User: The target is cytochrome c5 from Legionella, possibly just one domain of it. Where does my antibody Fv sit on it?

Target: MRFLSRLLLLLLSTTLWAASHHPQDFLKEVRGRSDEGRQIVNHYCANCHATKPLIELGAPKIGQASDWEPRLKAGLELLFQQADTGINAMPARGGCFECSDEQLKLAILALLPEKVIIDQKLIKKFLEKTNS

Starting Fv: VH: EVQLQESGPSLVKPSQTLSLTCSVTGDSVTDDSWSWIRKFPGNKLEYMGYISTSGKTYYHPSLKSRISITRDTSKNQYYLQLNSVTTEDTATYYCASATFDVWGAGTTVTVSS VL: DIVLTQSPATLSVTPGDSVSLSCRASQSVLFLLHWYQQKSHESPRLLIKYAAVLMSGIPSRFSGSGSGTDFTLSINSVETEDFGMYFCQQVYQEPLTFGGGTKLEIK

The predicted pose of the binder on its target:
Amino acid sequence: MRFLSRLLLLLLSTTLWAASHHPQDFLKEVRGRSDEGRQIVNHYCANCHATKPLIELGAPKIGQASDWEPRLKAGLELLFQQADTGINAMPARGGCFECSDEQLKLAILALLPEKVIIDQKLIKKFLEKTNS
Amino acid sequence: EVQLQESGPSLVKPSQTLSLTCSVTGDSVTDDSWSWIRKFPGNKLEYMGYISTSGKTYYHPSLKSRISITRDTSKNQYYLQLNSVTTEDTATYYCASATFDVWGAGTTVTVSS
Amino acid sequence: DIVLTQSPATLSVTPGDSVSLSCRASQSVLFLLHWYQQKSHESPRLLIKYAAVLMSGIPSRFSGSGSGTDFTLSINSVETEDFGMYFCQQVYQEPLTFGGGTKLEIK
């Protein structure tokens, strides 16, 4: 009885691991869409960052200039590094470890106010570092 | 390297269905999302829609009642079907990746009686 | 639908000239604009994504600038292989739309 129970638990563990992780399928699904950054935000970030978040941690809200301006003082590259490694209650990469750096940057830009993301010099510099 | 090639008829009569095939090599048709784009006489480009990795489709609203995009995993192909064509559907049709970094060579379709 | 207006419709230049091609959107598309080259009897080729990010393998004489509603593709010292059609495309909002194109031709 104990031997059969251990064998059954091992078989269940292997099937659960194989079935539970297809994060690459979502990222492939949204690649190239007009709303790619927003889709990634909605899938990984919105529980904390939405205008009406499910988790009220005081995270900066999508598009709210007053929330983002203090966090942008040191520039977009530092903001990316903080998102990449995690900061305070925000997990590293918002939990999207399968995102490419470009996808994570598109998601970050989808969180920011429009007045920031129409600065062409800033956006060019931010996105050109995707392949490093 | 991913390569795309369109195939299908060069002439279709009005009111008939236009059916085109895009053959994909160097990638699985289920591993990326794939688009159809057409170029009208006069150099006007129109994005028609795409099929996603999960098989979900998105269509230009002006075409939504007439268009179907499907795929066949075993043949590694995806398809455009455009119903009830008119002479205004005369164009060069392209298949392309959803990121638009890979395009087929294009196929010219004339709708004429 | 977001309308992209390209100007001029035709631009006649001598190899070695530097040129700028304009794309204007009917509403802001932020930075979400791509540029394509299409030579005679070829398919479109993506040159620049997100207004200013040069695609791999594209010569550095090409550059993009602009955001919001006004965008520019610049070619520094035009070469003979650069003649053809140039299109902009917005990827901000469905349906995705293209500009009417600028023909770059030899003078």

Reply: The site has a charged stretch around target K28, E29, R31 and R33, and a hydrophobic helical patch of L106, L109, I117, I123 and L127. The heavy chain meets the former and the light chain covers the latter. All structures and outcomes here are computed predictions, with no experimental check.

Antibody residues are marked heavy or light and numbered sequentially along each chain. Each step builds on the baseline, the best design so far.

User: What does heavy T53V + light S28D + light F31H do?

Reply: It is expected to reduce affinity greatly, and no reliable pose emerges. In the baseline, heavy T53 hydrogen-bonds to target E29, light F31 in CDR-L1 lies against the hydrophobic patch, and light S28 has no lasting contact. Valine lacks threonine's hydroxyl and histidine is more polar than phenylalanine, so either could hurt, but the mutations cannot be separated.

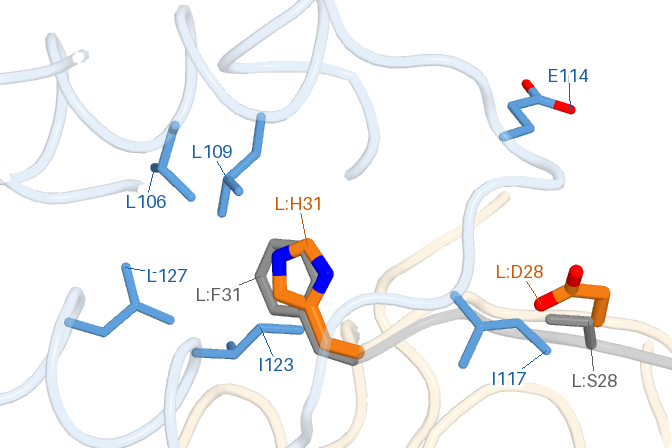
Light F31H and S28D, old side chains in gray and new in orange, with target L106, L109, I117, I123 and L127 in blue. Each close-up shows one of several predicted models, with close polar atoms joined by dashes; the description keeps to bonds found in a majority of the models.

User: And heavy D31G + heavy T99N + light Y50L?

Reply: This is a far poorer predicted binder, with no dependable placement. Originally, heavy D31 forms a salt bridge with target K28, heavy T99 rests against target R31, and light Y50 covers target L106 and L127. Losing the charge or the ring may contribute.

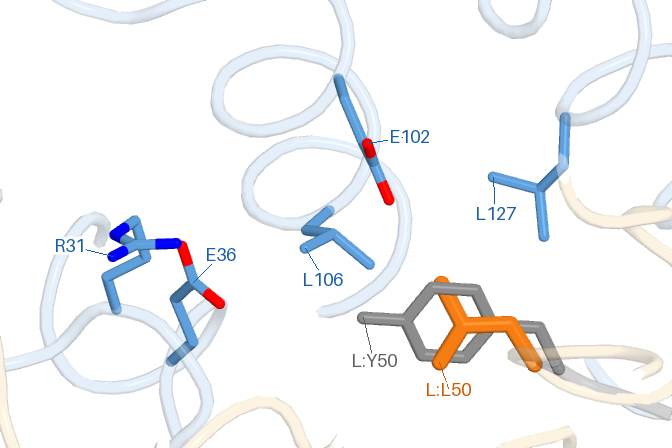
Light Y50L with target R31, E36, E102, L106 and L127.

User: What about heavy S33A?

Reply: A much weaker binder is expected, and its pose is uncertain. This CDR-H1 serine only grazes target K28 and E29, so its contacts do not explain the loss.

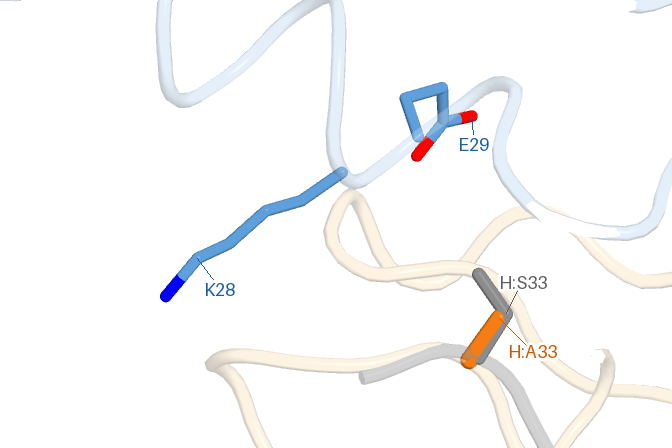
Heavy S33A with target K28 and E29.

User: How does light V91N fare?

Reply: It is expected to enhance affinity and becomes the baseline. The CDR-L3 valine hardly reaches target S34, whereas asparagine makes a backbone-to-backbone hydrogen bond with target D35. Light Y50 also gains packing and a hydrogen bond with target E102. A polar residue may settle more comfortably beside this polar loop.

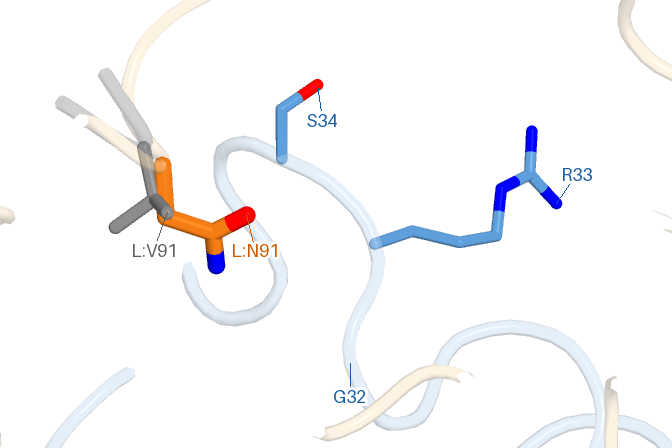
Light V91N with target G32, R33 and S34.

User: What happens with heavy T53P?

Reply: The result is a better predicted binder, so proline joins light N91 in the baseline. This CDR-H2 position gives up its hydrogen bonds to target E29 and now nestles against both K28 and E29. Proline's rigid ring may hold the loop in a shape that more than repays those bonds.

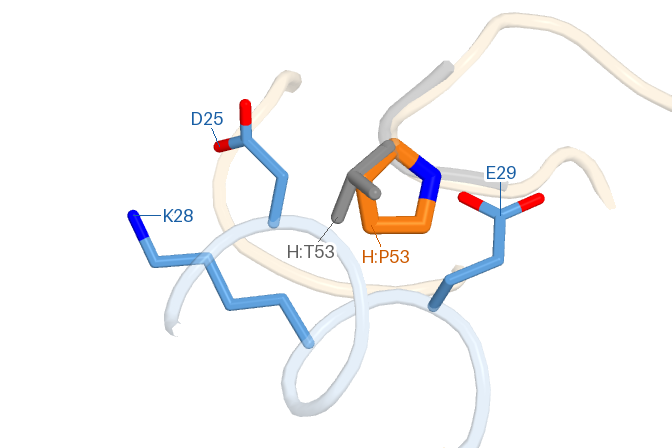
Heavy T53P with target D25, K28 and E29.

User: And next door, heavy S52A?

Reply: Predicted affinity is about the same, and the baseline keeps serine. Its hydrogen bond to target E29 gives way to a faint contact, suggesting that this bond adds little.

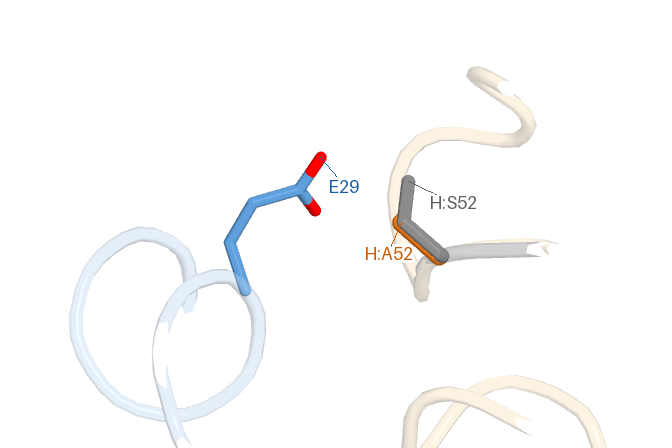
Heavy S52A with target E29.

User: What of heavy D31E + light F31N + light N91D?

Reply: That design is expected to be a far weaker binder and has no trustworthy pose. In the baseline, heavy D31 pairs with target K28, light F31 covers the hydrophobic patch, and light N91 now leans on target S34. A small amide seems ill suited to the patch, though the other mutations may share the blame.

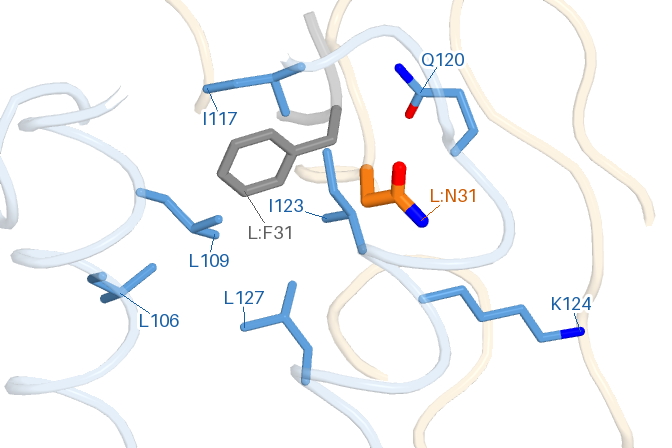
Light F31N with target L106, L109, I117, I123 and L127.

User: How about heavy S33D + light N91Y + light L96I?

Reply: This step is expected to reduce affinity sharply, leaving the placement unresolved. Heavy S33 and light L96 only brush the target beforehand, while light N91 sits against target S34. Added charge or bulk may fit poorly there, but no single cause is isolated.

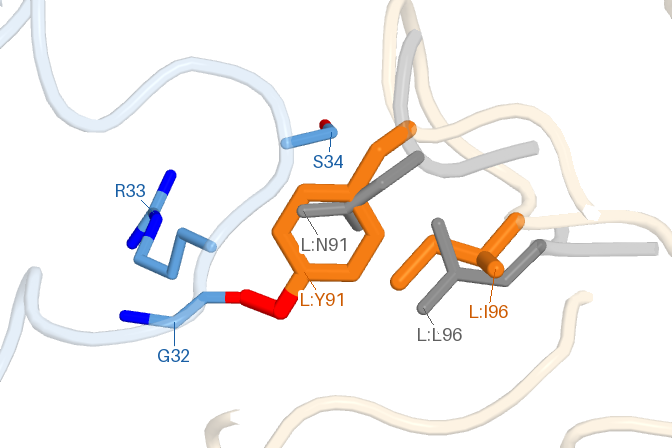
Light N91Y and L96I with target G32, R33 and S34.

User: What does heavy T30S + heavy P53T + light N91V give?

Reply: A much poorer predicted binder. It undoes both retained mutations, while heavy position 30 has no stable contact either way. Heavy T53 regains its hydrogen bonds to target E29, but light V91 scarcely meets target S34.

Elsewhere, heavy D32 loses a salt bridge with target R31, light Y50 its hydrogen bond to target E102, and light V53 its packing against target E128. Light K49 also comes near the like-charged target R31. The retained pair thus seems to shape the wider interface.

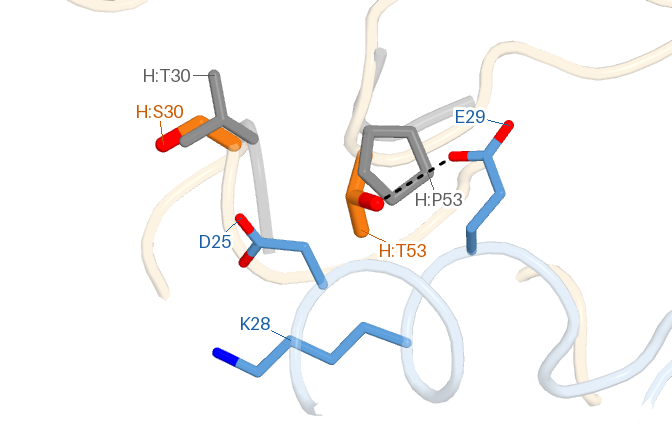
Heavy P53T and T30S with target D25, K28 and E29.

User: And heavy K56Y + light Y50V + light Q93N?

Reply: Together they are expected to make a much weaker binder. Light Y50 in CDR-L2 spans target E102, L106 and L127, but valine reaches only L127, and light F31 loses L106 too. The other mutated positions have marginal contacts at most, making the missing ring the likeliest cause.

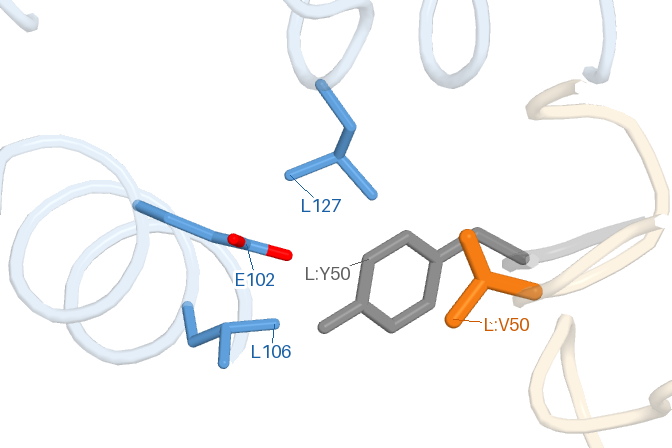
Light Y50V with target E102, L106 and L127.

User: What about light Y50S alone?

Reply: It is a poorer predicted binder. Serine loses target E102 and L106 and only skims L127. Its hydroxyl apparently cannot replace tyrosine's reach and broad packing surface.

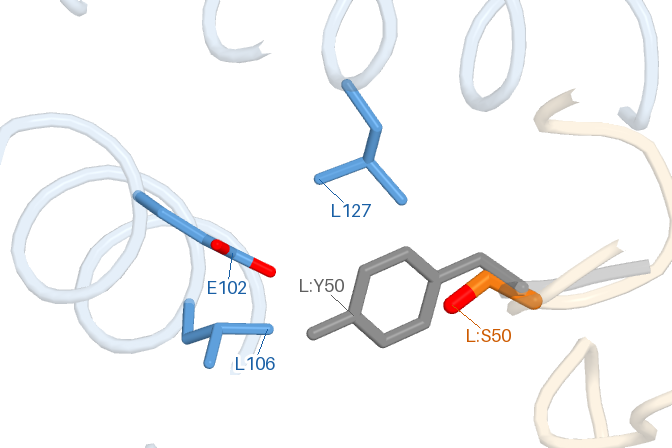
Light Y50S with target E102, L106 and L127.

User: How does heavy D32S + heavy S33T + light E94L do?

Reply: The combination is expected to reduce affinity. Heavy D32's salt bridge with target R31 disappears, as does light N91's packing against target S34. Heavy T33 and light L94 make only glancing contacts, like their predecessors, so the lost charge pair is a plausible cause.

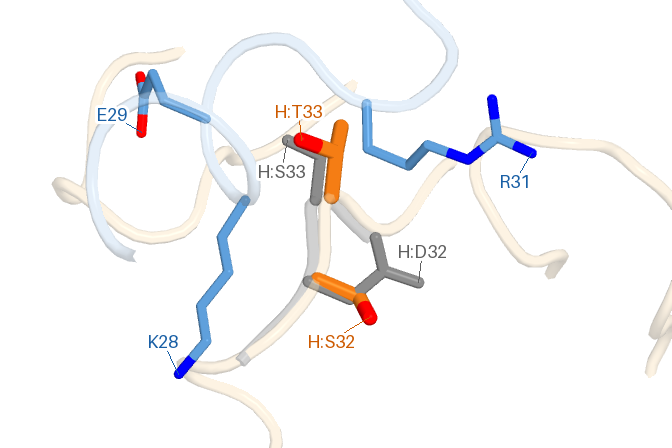
Heavy S33T and D32S with target K28, E29 and R31.

User: And heavy A98F, in CDR-H3?

Reply: A weaker binder is expected. Alanine hardly meets target R31 and G32, while phenylalanine presses against G32 and R33. However, light F31 loses target L106, so the ring may gain local contact at the expense of the fit elsewhere.

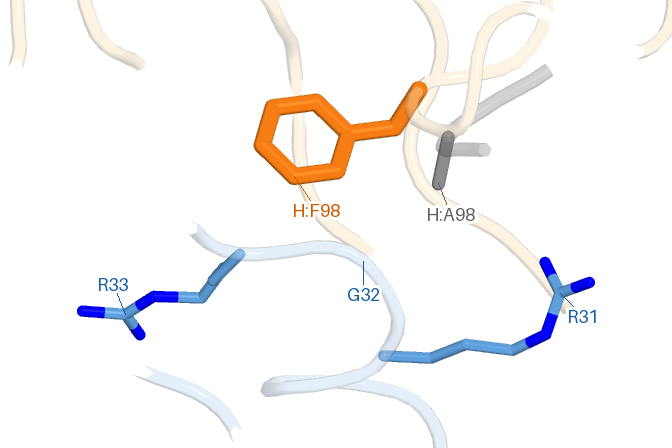
Heavy A98F with target R31, G32 and R33.

User: What comes of heavy A98L + heavy F100G + light L32K?

Reply: This is expected to be a stronger binder, and all three enter the baseline. Heavy L98 lies against target G32 and R33. Light K32 hydrogen-bonds to the backbone of target S34, which leucine only grazes. Heavy position 100 has no persistent contact before or after.

Light G66 and S67 gain contacts with target Q120, while light F31 loses target I117 and light Y50 loses target E102. The Fv seems to shift, and no one mutation can take the credit.

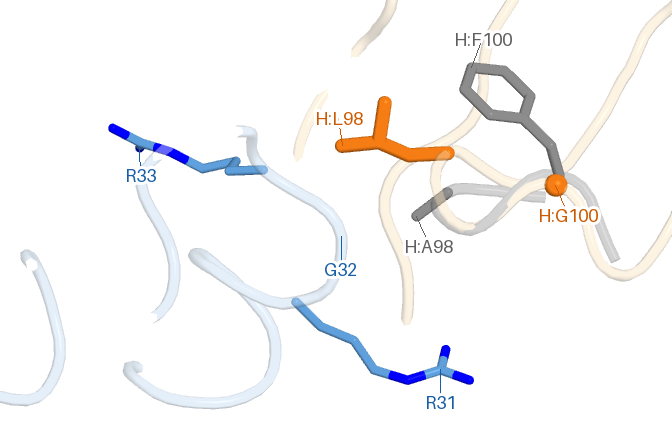
Heavy A98L and F100G with target R31, G32 and R33.

User: What about heavy D31E by itself?

Reply: It is expected to leave affinity essentially unchanged, so aspartate stays. Glutamate keeps the salt bridge with target K28 and adds packing, suggesting that either acid serves.

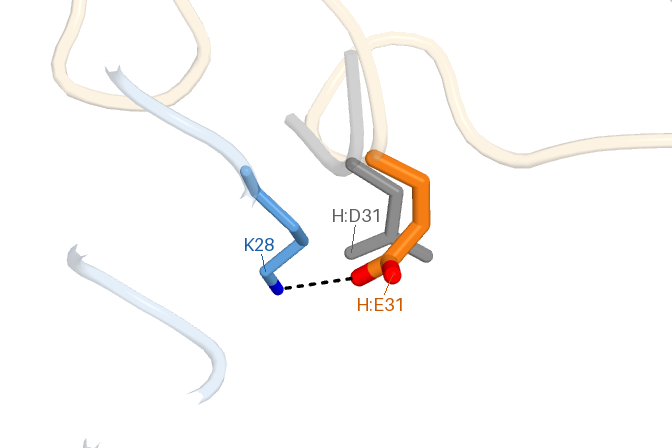
Heavy D31E with target K28.

User: And heavy L98F?

Reply: That makes a poorer predicted binder. Phenylalanine contacts target G32 and R33 as leucine does, but heavy T99 loses its packing against target R31. Again the ring seems to unsettle another contact.

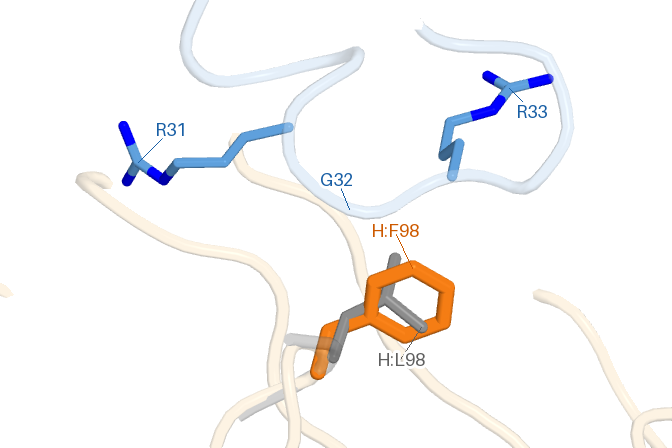
Heavy L98F with target R31, G32 and R33.

User: Which design comes out best, and what does this target want?

Reply: The best carries heavy T53P + heavy A98L + heavy F100G + light L32K + light V91N. It is a far better predicted binder than the start, with moderate confidence in its modelled interface.

Final Fv: VH: EVQLQESGPSLVKPSQTLSLTCSVTGDSVTDDSWSWIRKFPGNKLEYMGYISPSGKTYYHPSLKSRISITRDTSKNQYYLQLNSVTTEDTATYYCASLTGDVWGAGTTVTVSS VL: DIVLTQSPATLSVTPGDSVSLSCRASQSVLFKLHWYQQKSHESPRLLIKYAAVLMSGIPSRFSGSGSGTDFTLSINSVETEDFGMYFCQQNYQEPLTFGGGTKLEIK

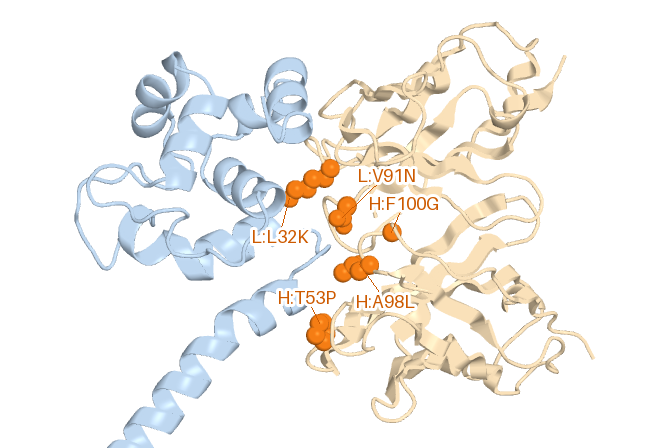
The whole final complex, with the target pale blue, the binder pale orange and side chains that differ from the start as orange spheres.

On the hydrophobic patch, the predictions favor aromatic side chains: light Y50 against target L106 and L127, and probably light F31, which is only changed in combinations. Along the charged stretch, they favor acids at heavy 31 and 32 facing target K28 and R31, and proline at heavy 53 against target K28 and E29. Beside the target loop from G32 to S34, they favor asparagine at light 91, along with heavy L98 and light K32, whose support comes as a set with heavy G100.

They argue against small side chains at light 50, polar replacements for light F31, phenylalanine at heavy 98, and replacing heavy S33, however slight its contacts look.